Q: How can a small helical binder cover a nonpolar surface while accommodating the polar and charged groups scattered around it? That is the problem at this site on methionine synthase from Bacillota, whose sequence here may be a single domain.

The target sequence is: MIHAAGAAQAAFEVIKANMADKNMDTAGKGRIVLATVKGDIHDIGKNIVKTLLENYGYTVIDLGRDVGSQEIVEAAVRYSADIVGLSALMTTTLRSMEKTIALLHQNNVPAKIMVGGAVLTAEYAKTIGADYYARDAKAAVDIAKEIIG

The starting minibinder, 73 residues long, is: PSEREKKMIKPIIKISGKIVWFLVDTEEELHDIYFHGEGVSEEEKEQLEEDMKELLGILEHVAKWNRAAQALQ

Backbone model:
């Protein structure tokens, strides 16, 4: 016990030192833009997904909530996003999501489009032109692994 | 890190990773009640928001700890 406790404490101190090192984040695996669409003020689920994706080594460009379609397109291009993740949590904001997807296609943005949110179904996601539907945070991580690795 | 320290890092990664997924599952349960629960009062929604924010903070910390440990392998 004493020897095991000492080794554990030493390991924790090394880990804590590594957390403080601002150069700990080495190579990112890929870039993911996340946004909650215009008119939607709820971003709780998006923040869970962001935290998980960062834990898996992806660089997350989180635009926040109530984000306009043009801003999302500009970010996807500016950051060379591999994935654009959109969430909508109200039926009234699904049109904002549809508009954003249309604008991404119109601008030939190469990023894959992943959608999620409490009011979405896989069938609707396909109808509006999304490449993937994430029913929960685990699915979002699995999709990122599939697209990026 | 020494060979002994390296041996301890692996269990830390495993356990913290399990804690991350437990916290995600917990947050997702609260999120579901918030948006799909019937008869949830405004007062209960306010409490759920506070609880989810608190859990998200814990999740972020443990996830960062897990990632830092992974970087040491």
């Amino acid at each position: 016990m004493i020897h095991a406790a000492g080794a554990a404490q030493a390991a924790f101190e090394v880990i804590k030192a590594n957390m403080a090192d601002k150069n700990m984040d080495t190579a990112g695996k890929g870039r993911i833009v996340l946004a909650t669409v215009k008119g939607d003020i709820h971003d709780i689920g998006k923040n869970i997904v962001k935290t998980l994706l960062e834990n898996y080594g992806y660089t997350v460009i989180d635009l926040g909530r109530d984000v306009g379609s043009q801003e999302i397109v500009e970010a996807a291009v500016r950051y060379s996003a591999d994935i654009v993740g959109l969430s909508a949590l109200m039926t009234t904001t699904l049109r904002s999501m549809e508009k954003t997807i249309a604008l991404l296609h119109q601008n030939n943005v190469p990023a894959k489009i992943m959608v999620g949110g409490a009011v979405l179904t896989a069938e609707y996601a396909k109808t509006i032109g999304a490449d993937y539907y994430a029913r929960d945070a685990k699915a979002a991580v699995d999709i990122a692994k599939e697209i990026i690795g | 890190p020494s060979e002994r320290e390296k041996k301890m890092i692996k269990p830390i990664i495993k356990i913290s990773g399990k804690i991350v997924w437990f916290l995600v599952d917990t947050e997702e349960e609260l999120h579901d009640i918030y948006f799909h629960g019937e008869g949830v009062s405004e007062e209960e929604k306010e409490q759920l928001e506070e609880d989810m924010k608190e859990l998200l903070g814990i999740l972020e910390h443990v996830a960062k700890w897990n990632r830092a440990a992974q970087a040491l392998q």

A: The binder lays two helices against a mostly helical site, where each side chain's shape and polarity must suit its neighbours. All structures and outcomes here are computed predictions, with no laboratory measurement behind them.

Q: Binder Trp65, in the second helix, rests against target Phe12, Ile15 and Met19. How would you describe the impact of Trp65→Phe on binding?

A: Strongly positive, by prediction, and this becomes the best design so far. Phe65 keeps those partners and adds target Lys16. The smaller ring probably fits this largely nonpolar patch more comfortably.

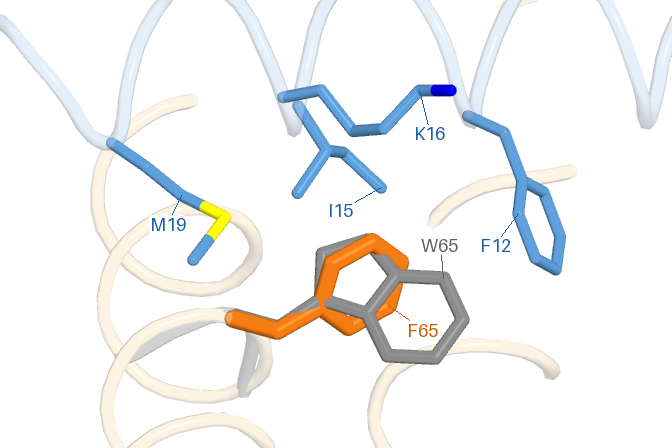
Binder Trp65→Phe is shown with the old side chain gray, the new one orange, and target Phe12, Ile15, Lys16 and Met19 blue. In every panel, a dashed line is a polar contact in that particular model; the text follows the consensus of the predictions, so the two can differ.

Q: Binder Trp21, in the first helix, touches target Leu52, Tyr56 and Lys138. Is Trp21→Phe an improvement or a regression?

A: A large predicted regression, so Trp21 stays. The variant cannot be placed reliably on the target, leaving its contacts unknown. The broad indole may span these residues in a way that a phenyl ring cannot.

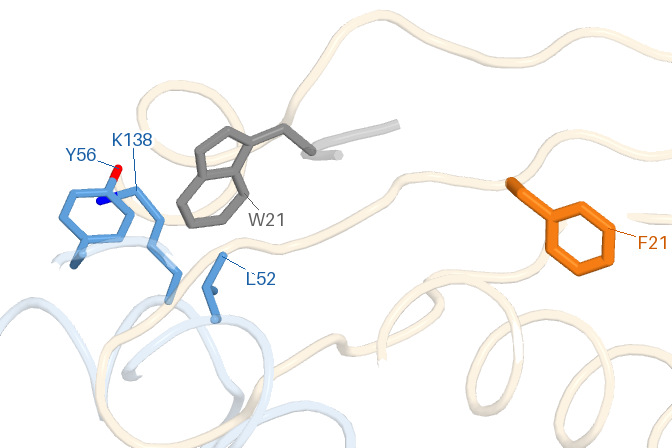
Binder Trp21→Phe is laid onto the earlier design's pose beside target Leu52, Tyr56 and Lys138.

Q: Binder Glu49, in the second helix, only grazes target Ile44. Is the binder improved by Glu49→Leu?

A: It appears not; predicted binding hardly changes, and Glu49 stays. Leucine reaches target Asp40 and Ile41, while binder Leu56 gains target Ile44 and binder Arg67 gains target Glu54. The extra contacts bring no evident benefit.

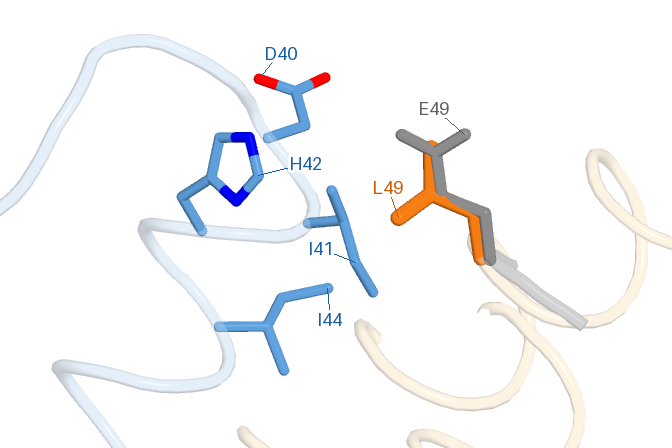
Binder Glu49→Leu is shown with target Asp40, Ile41, His42 and Ile44.

Q: Binder Ile12, in the first helix, lies against target Phe12 and Ile15. What impact does Ile12→Leu have?

A: A negligible one in the predictions, so Ile12 stays. Leucine keeps both partners and adds target Ala11, and binder Ile9 meets target Ile15. Either isomer seems to supply enough nonpolar surface.

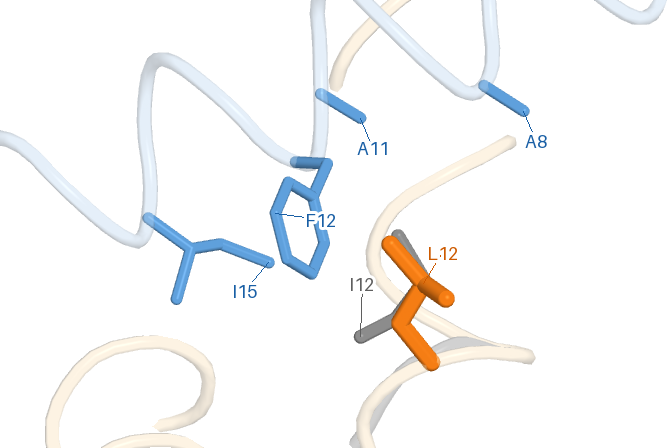
Binder Ile12→Leu appears beside target Ala8, Ala11, Phe12 and Ile15.

Q: Binder Val20, in the first helix, brushes target Leu52. Is Val20→Ile an improvement or a regression over the best design so far?

A: A predicted improvement, and it is carried forward. Ile20 makes only light contact with target Leu52 and Asn55, which does little to explain the gain. Its extra carbon might fill space at the interface edge, or isoleucine might support the helix better.

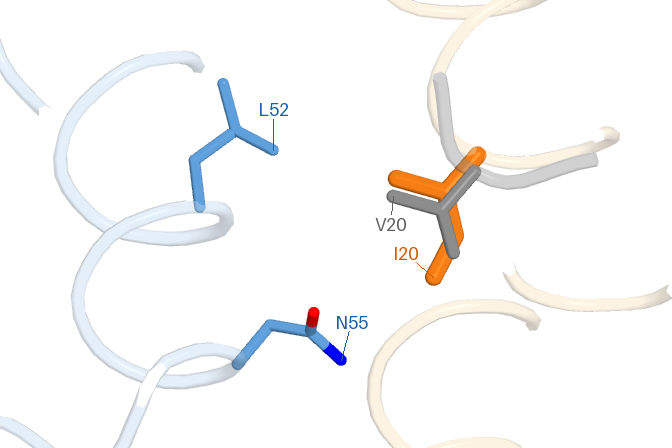
Binder Val20→Ile is shown near target Leu52 and Asn55.

Q: Binder Glu27, in the first helix, sits against target Ile48. Does Glu27→Ile improve the binder?

A: It appears so, with a large predicted gain that makes this the best design so far. Ile27 touches the same partner, so the likely benefit is chemical: a compact hydrocarbon replaces a carboxylate that is costly to shield from water. Elsewhere, binder Glu28 now lies against target Asp136, and binder Lys64 leaves target Met19.

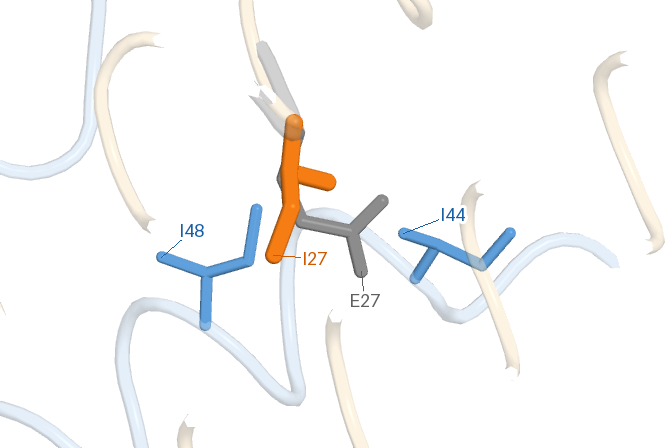
Binder Glu27→Ile appears with target Ile44 and Ile48.

Q: Binder Trp21 still lies across target Leu52, Tyr56 and Lys138. How would you describe the impact of Trp21→Asp?

A: Negative, by prediction, so Trp21 is kept. Aspartate only skims target Lys138, and binder Glu28 loses its packing against target Asp136. Since both phenylalanine and aspartate fall short, the position probably depends on tryptophan's size and shape.

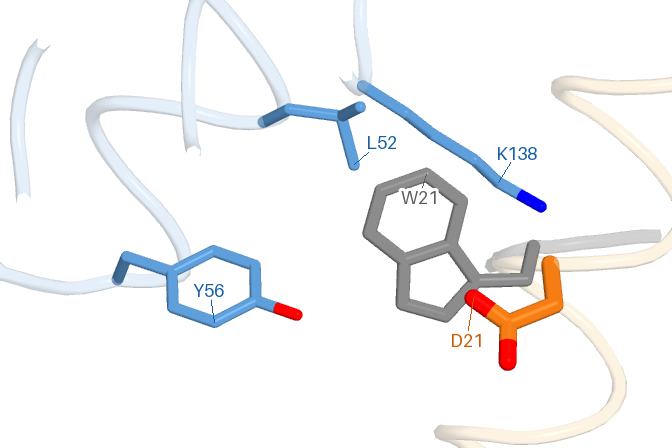
Binder Trp21→Asp is shown with target Leu52, Tyr56 and Lys138.

Q: Binder Ala69, in the second helix, contacts target Ile15. Is Ala69→Gly an improvement or a regression?

A: Neither; it is predicted to perform on par, and Ala69 stays. Glycine scarcely reaches target Ile15, but binder Ile9 now meets that residue and binder Ile12 meets target Ala11. These contacts may offset the missing methyl group.

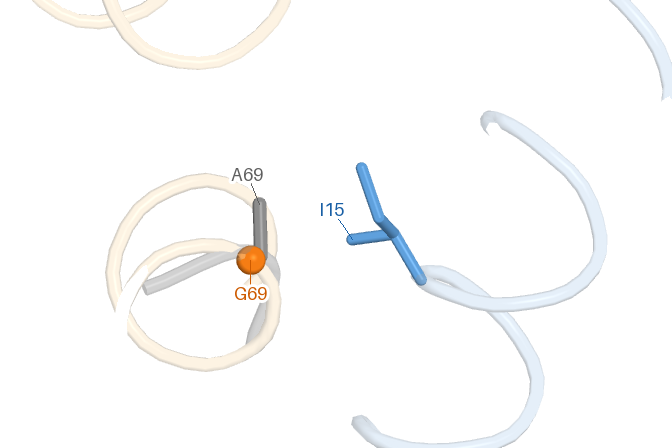
Binder Ala69→Gly appears next to target Ile15.

Q: Binder Arg4, early in the first helix, leans on target His3. Is the binder improved by Arg4→Val?

A: It appears not; modelled binding is much the same, and Arg4 remains. Valine touches target Ala7 instead, suggesting that a long, charged side chain is optional here.

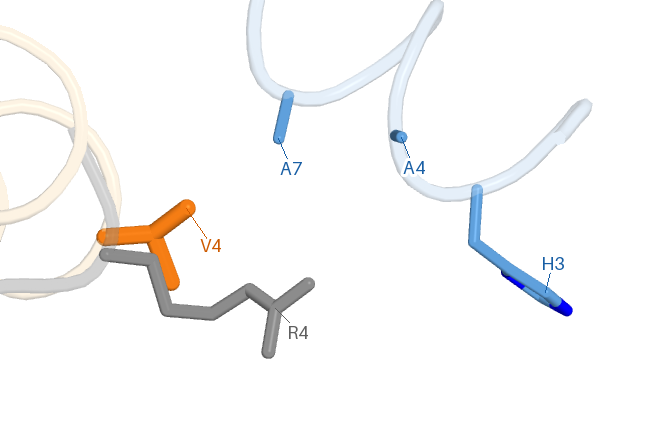
Binder Arg4→Val is shown with target His3, Ala4 and Ala7.

Q: Binder Ala63, in the second helix, hydrogen-bonds through its backbone to target Asn55. What is the impact of Ala63→Thr?

A: Negative in the predictions, so Ala63 stays. Threonine presses against target Thr51 and Asn55, but the backbone hydrogen bond is gone. Its branched side chain may crowd a close approach. The design falls back even though binder Arg67 gains a salt bridge to target Asp25 and a hydrogen bond to the backbone of target Glu54.

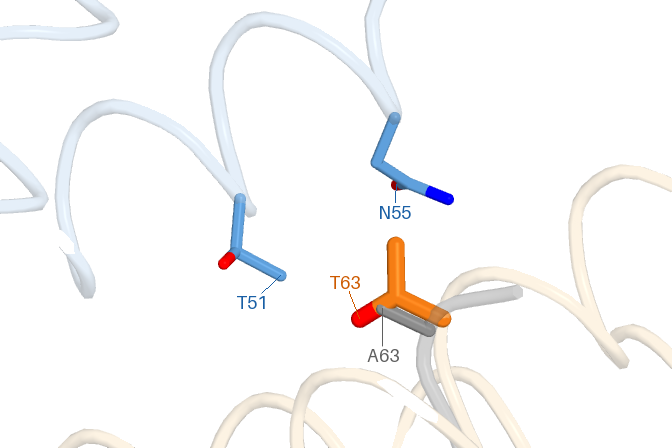
Binder Ala63→Thr appears beside target Thr51 and Asn55.

Q: Binder Ala68, in the second helix, touches target Asn18 and Met19, with a backbone hydrogen bond to the former. Is Ala68→Met a step forward or back?

A: Neither, by prediction, and Ala68 is retained. Methionine extends the contact to target Ile15 and Met24 but lacks the hydrogen bond, so gain and loss may cancel.

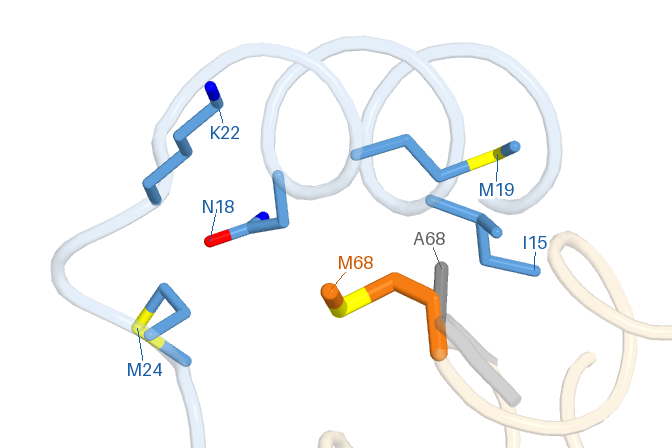
Binder Ala68→Met is shown with target Ile15, Asn18, Met19, Lys22 and Met24.

Q: Binder Val24, in the first helix, nestles against target Ile48 and Leu52. Does Val24→Met improve the binder?

A: It appears not; predicted binding worsens greatly, and Val24 stays. Methionine keeps target Leu52 but trades Ile48 for Ala137, and binder Glu28 no longer packs against target Asp136. The space probably suits a short, branched side chain better than a long, flexible one.

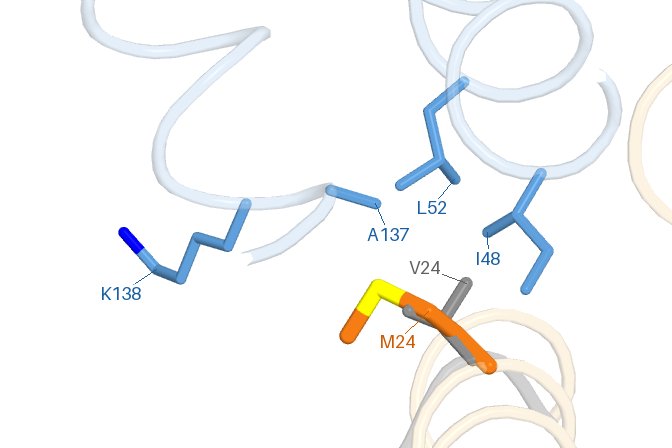
Binder Val24→Met appears among target Ile48, Leu52, Ala137 and Lys138.

Q: Binder Glu43, in the second helix, has no consistent contact with the target. How does Glu43→Lys affect binding?

A: Negligibly, in the predictions, so Glu43 remains. Lysine finds no lasting partner either, which probably explains why reversing the charge matters so little.

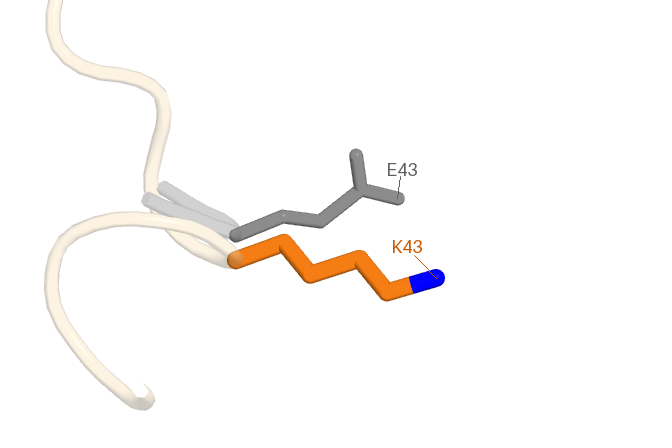
Binder Glu43→Lys is shown with no target residue close enough to draw.

Q: Binder Ile27 rests on target Ile48. Is Ile27→Trp an improvement or a regression?

A: A large predicted regression, so Ile27 is kept. Tryptophan touches target Ile44, Gly45 and Ile48. Binder Trp21 and Arg67 gain hydrogen bonds to target Tyr56 and the Glu54 backbone, respectively, and binder Lys64 regains target Met19. However, binder Ile12, Glu28 and His31 lose their respective packing against target Phe12, Asp136 and Ile44. The bulky ring probably shifts how the whole binder sits.

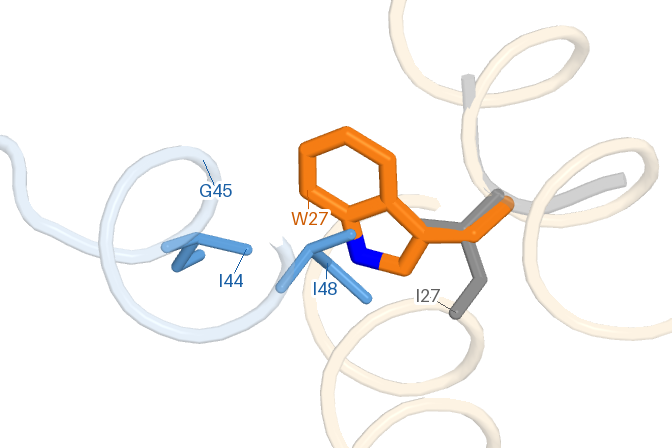
Binder Ile27→Trp appears with target Ile44, Gly45 and Ile48.

Q: Binder Arg4 still touches target His3. Is the binder improved by Arg4→Ser?

A: It appears not; the prediction is about level, and Arg4 stays. Serine just brushes target Ala7, while binder Arg67 forms a salt bridge with target Asp25. As with valine, the position seems tolerant.

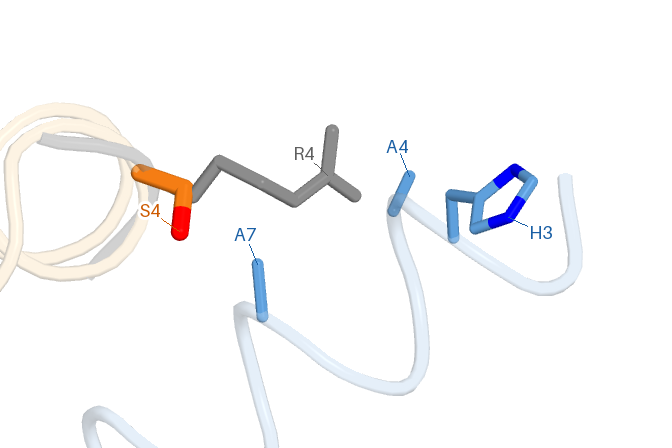
Binder Arg4→Ser is shown near target His3, Ala4 and Ala7.

Q: Binder Arg67, in the second helix, lies against target Asn55. How would you describe the impact of Arg67→Lys?

A: Negligible, as modelled, so Arg67 remains. Lysine keeps that contact and adds target Met24. One long, positive side chain can apparently stand in for the other.

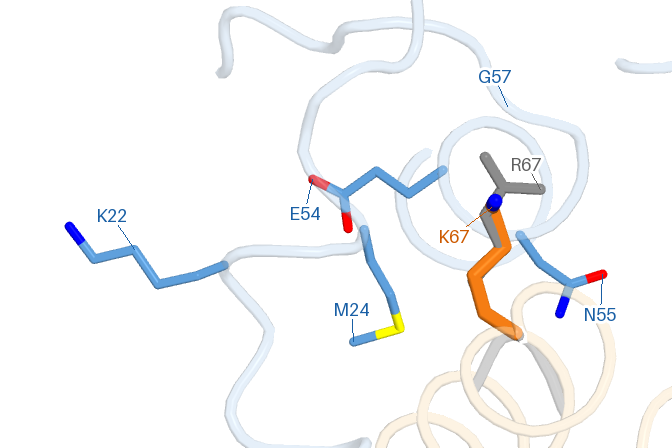
Binder Arg67→Lys appears with target Lys22, Met24, Glu54, Asn55 and Gly57.

Q: Binder Gln47, in the second helix, has no stable partner on the target. Is Gln47→Met an improvement or a regression?

A: Neither; predicted binding is on par, and Gln47 stays. Methionine also makes no persistent contact, so its nonpolar surface probably adds nothing to the interface.

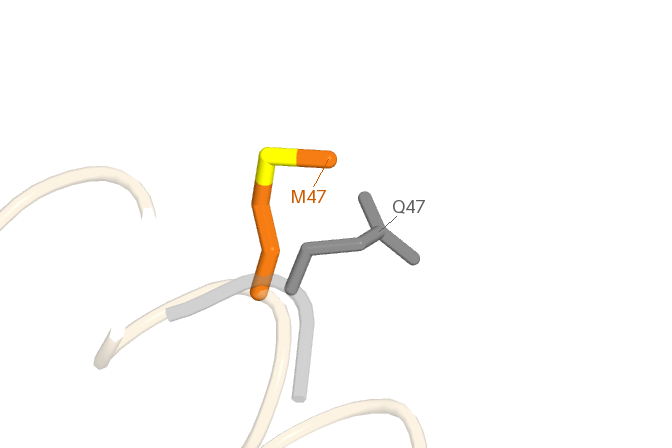
Binder Gln47→Met is shown without target residues, as none is near enough.

Q: Binder Met8, in the first helix, covers target Ala7 and Ala8. Does Met8→Ala improve the binder?

A: It appears not; computed binding barely moves, and Met8 is kept. The new alanine touches only target Ala7. Binder Ile9 picks up target Ala11 and Ile15, and binder Lys64 picks up target Met19, which may compensate.

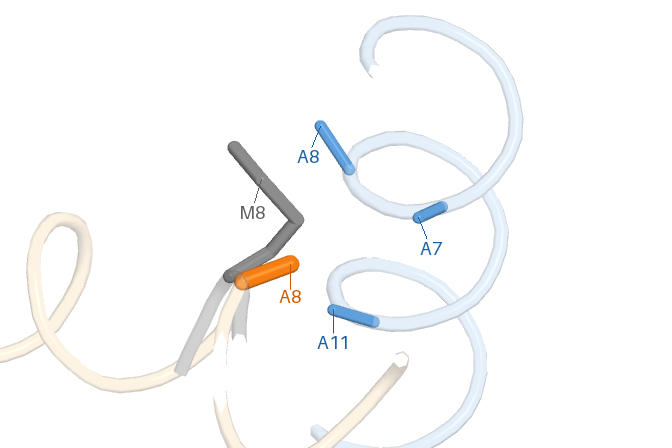
Binder Met8→Ala appears beside target Ala7, Ala8 and Ala11.

Q: Which design is best overall?

A: The one carrying Val20→Ile/Glu27→Ile/Trp65→Phe. It is predicted to bind far better than the start, and its interface is modelled with confidence.

Its sequence is: PSEREKKMIKPIIKISGKIIWFLVDTIEELHDIYFHGEGVSEEEKEQLEEDMKELLGILEHVAKFNRAAQALQ

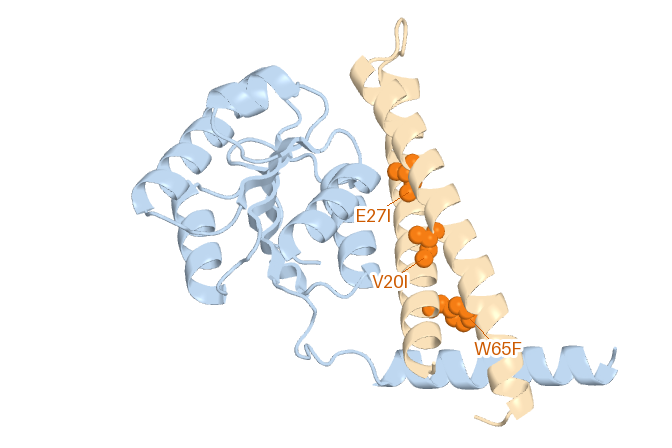
The whole complex shows the target in pale blue and the binder in pale orange, with the substituted binder side chains Ile20, Ile27 and Phe65 as orange spheres.

Q: What does this target want from a binder?

A: The predictions favor nonpolar side chains of closely matched size. On the binder's first helix, that means a broad Trp21 across target Leu52, Tyr56 and Lys138, a short, branched Val24 against target Ile48 and Leu52, and a compact, uncharged Ile27 on target Ile48. Isoleucine is also preferred to valine at binder position 20, though its contacts are light.

On the second helix, they favor Phe65 over tryptophan against target Phe12, Ile15, Lys16 and Met19, and a small Ala63 whose backbone can hydrogen-bond to target Asn55. The modelled interface also has binder Asn66 bonding to target Asn55, binder Phe35 against target His42, Leu89 and Ala118, and binder Leu72 against target Val14, Ile15 and Asn18, but no variant tests their importance.

The predictions argue against shrinking binder Trp21, lengthening Val24, putting glutamate or a bulky ring at position 27, or branching at position 63. The substitutions tried at binder positions 4, 8, 12, 43, 47, 49, 67, 68 and 69 make little difference. Added contacts alone are a poor guide here: what the predictions reward is a side chain whose shape and polarity suit the patch beneath it.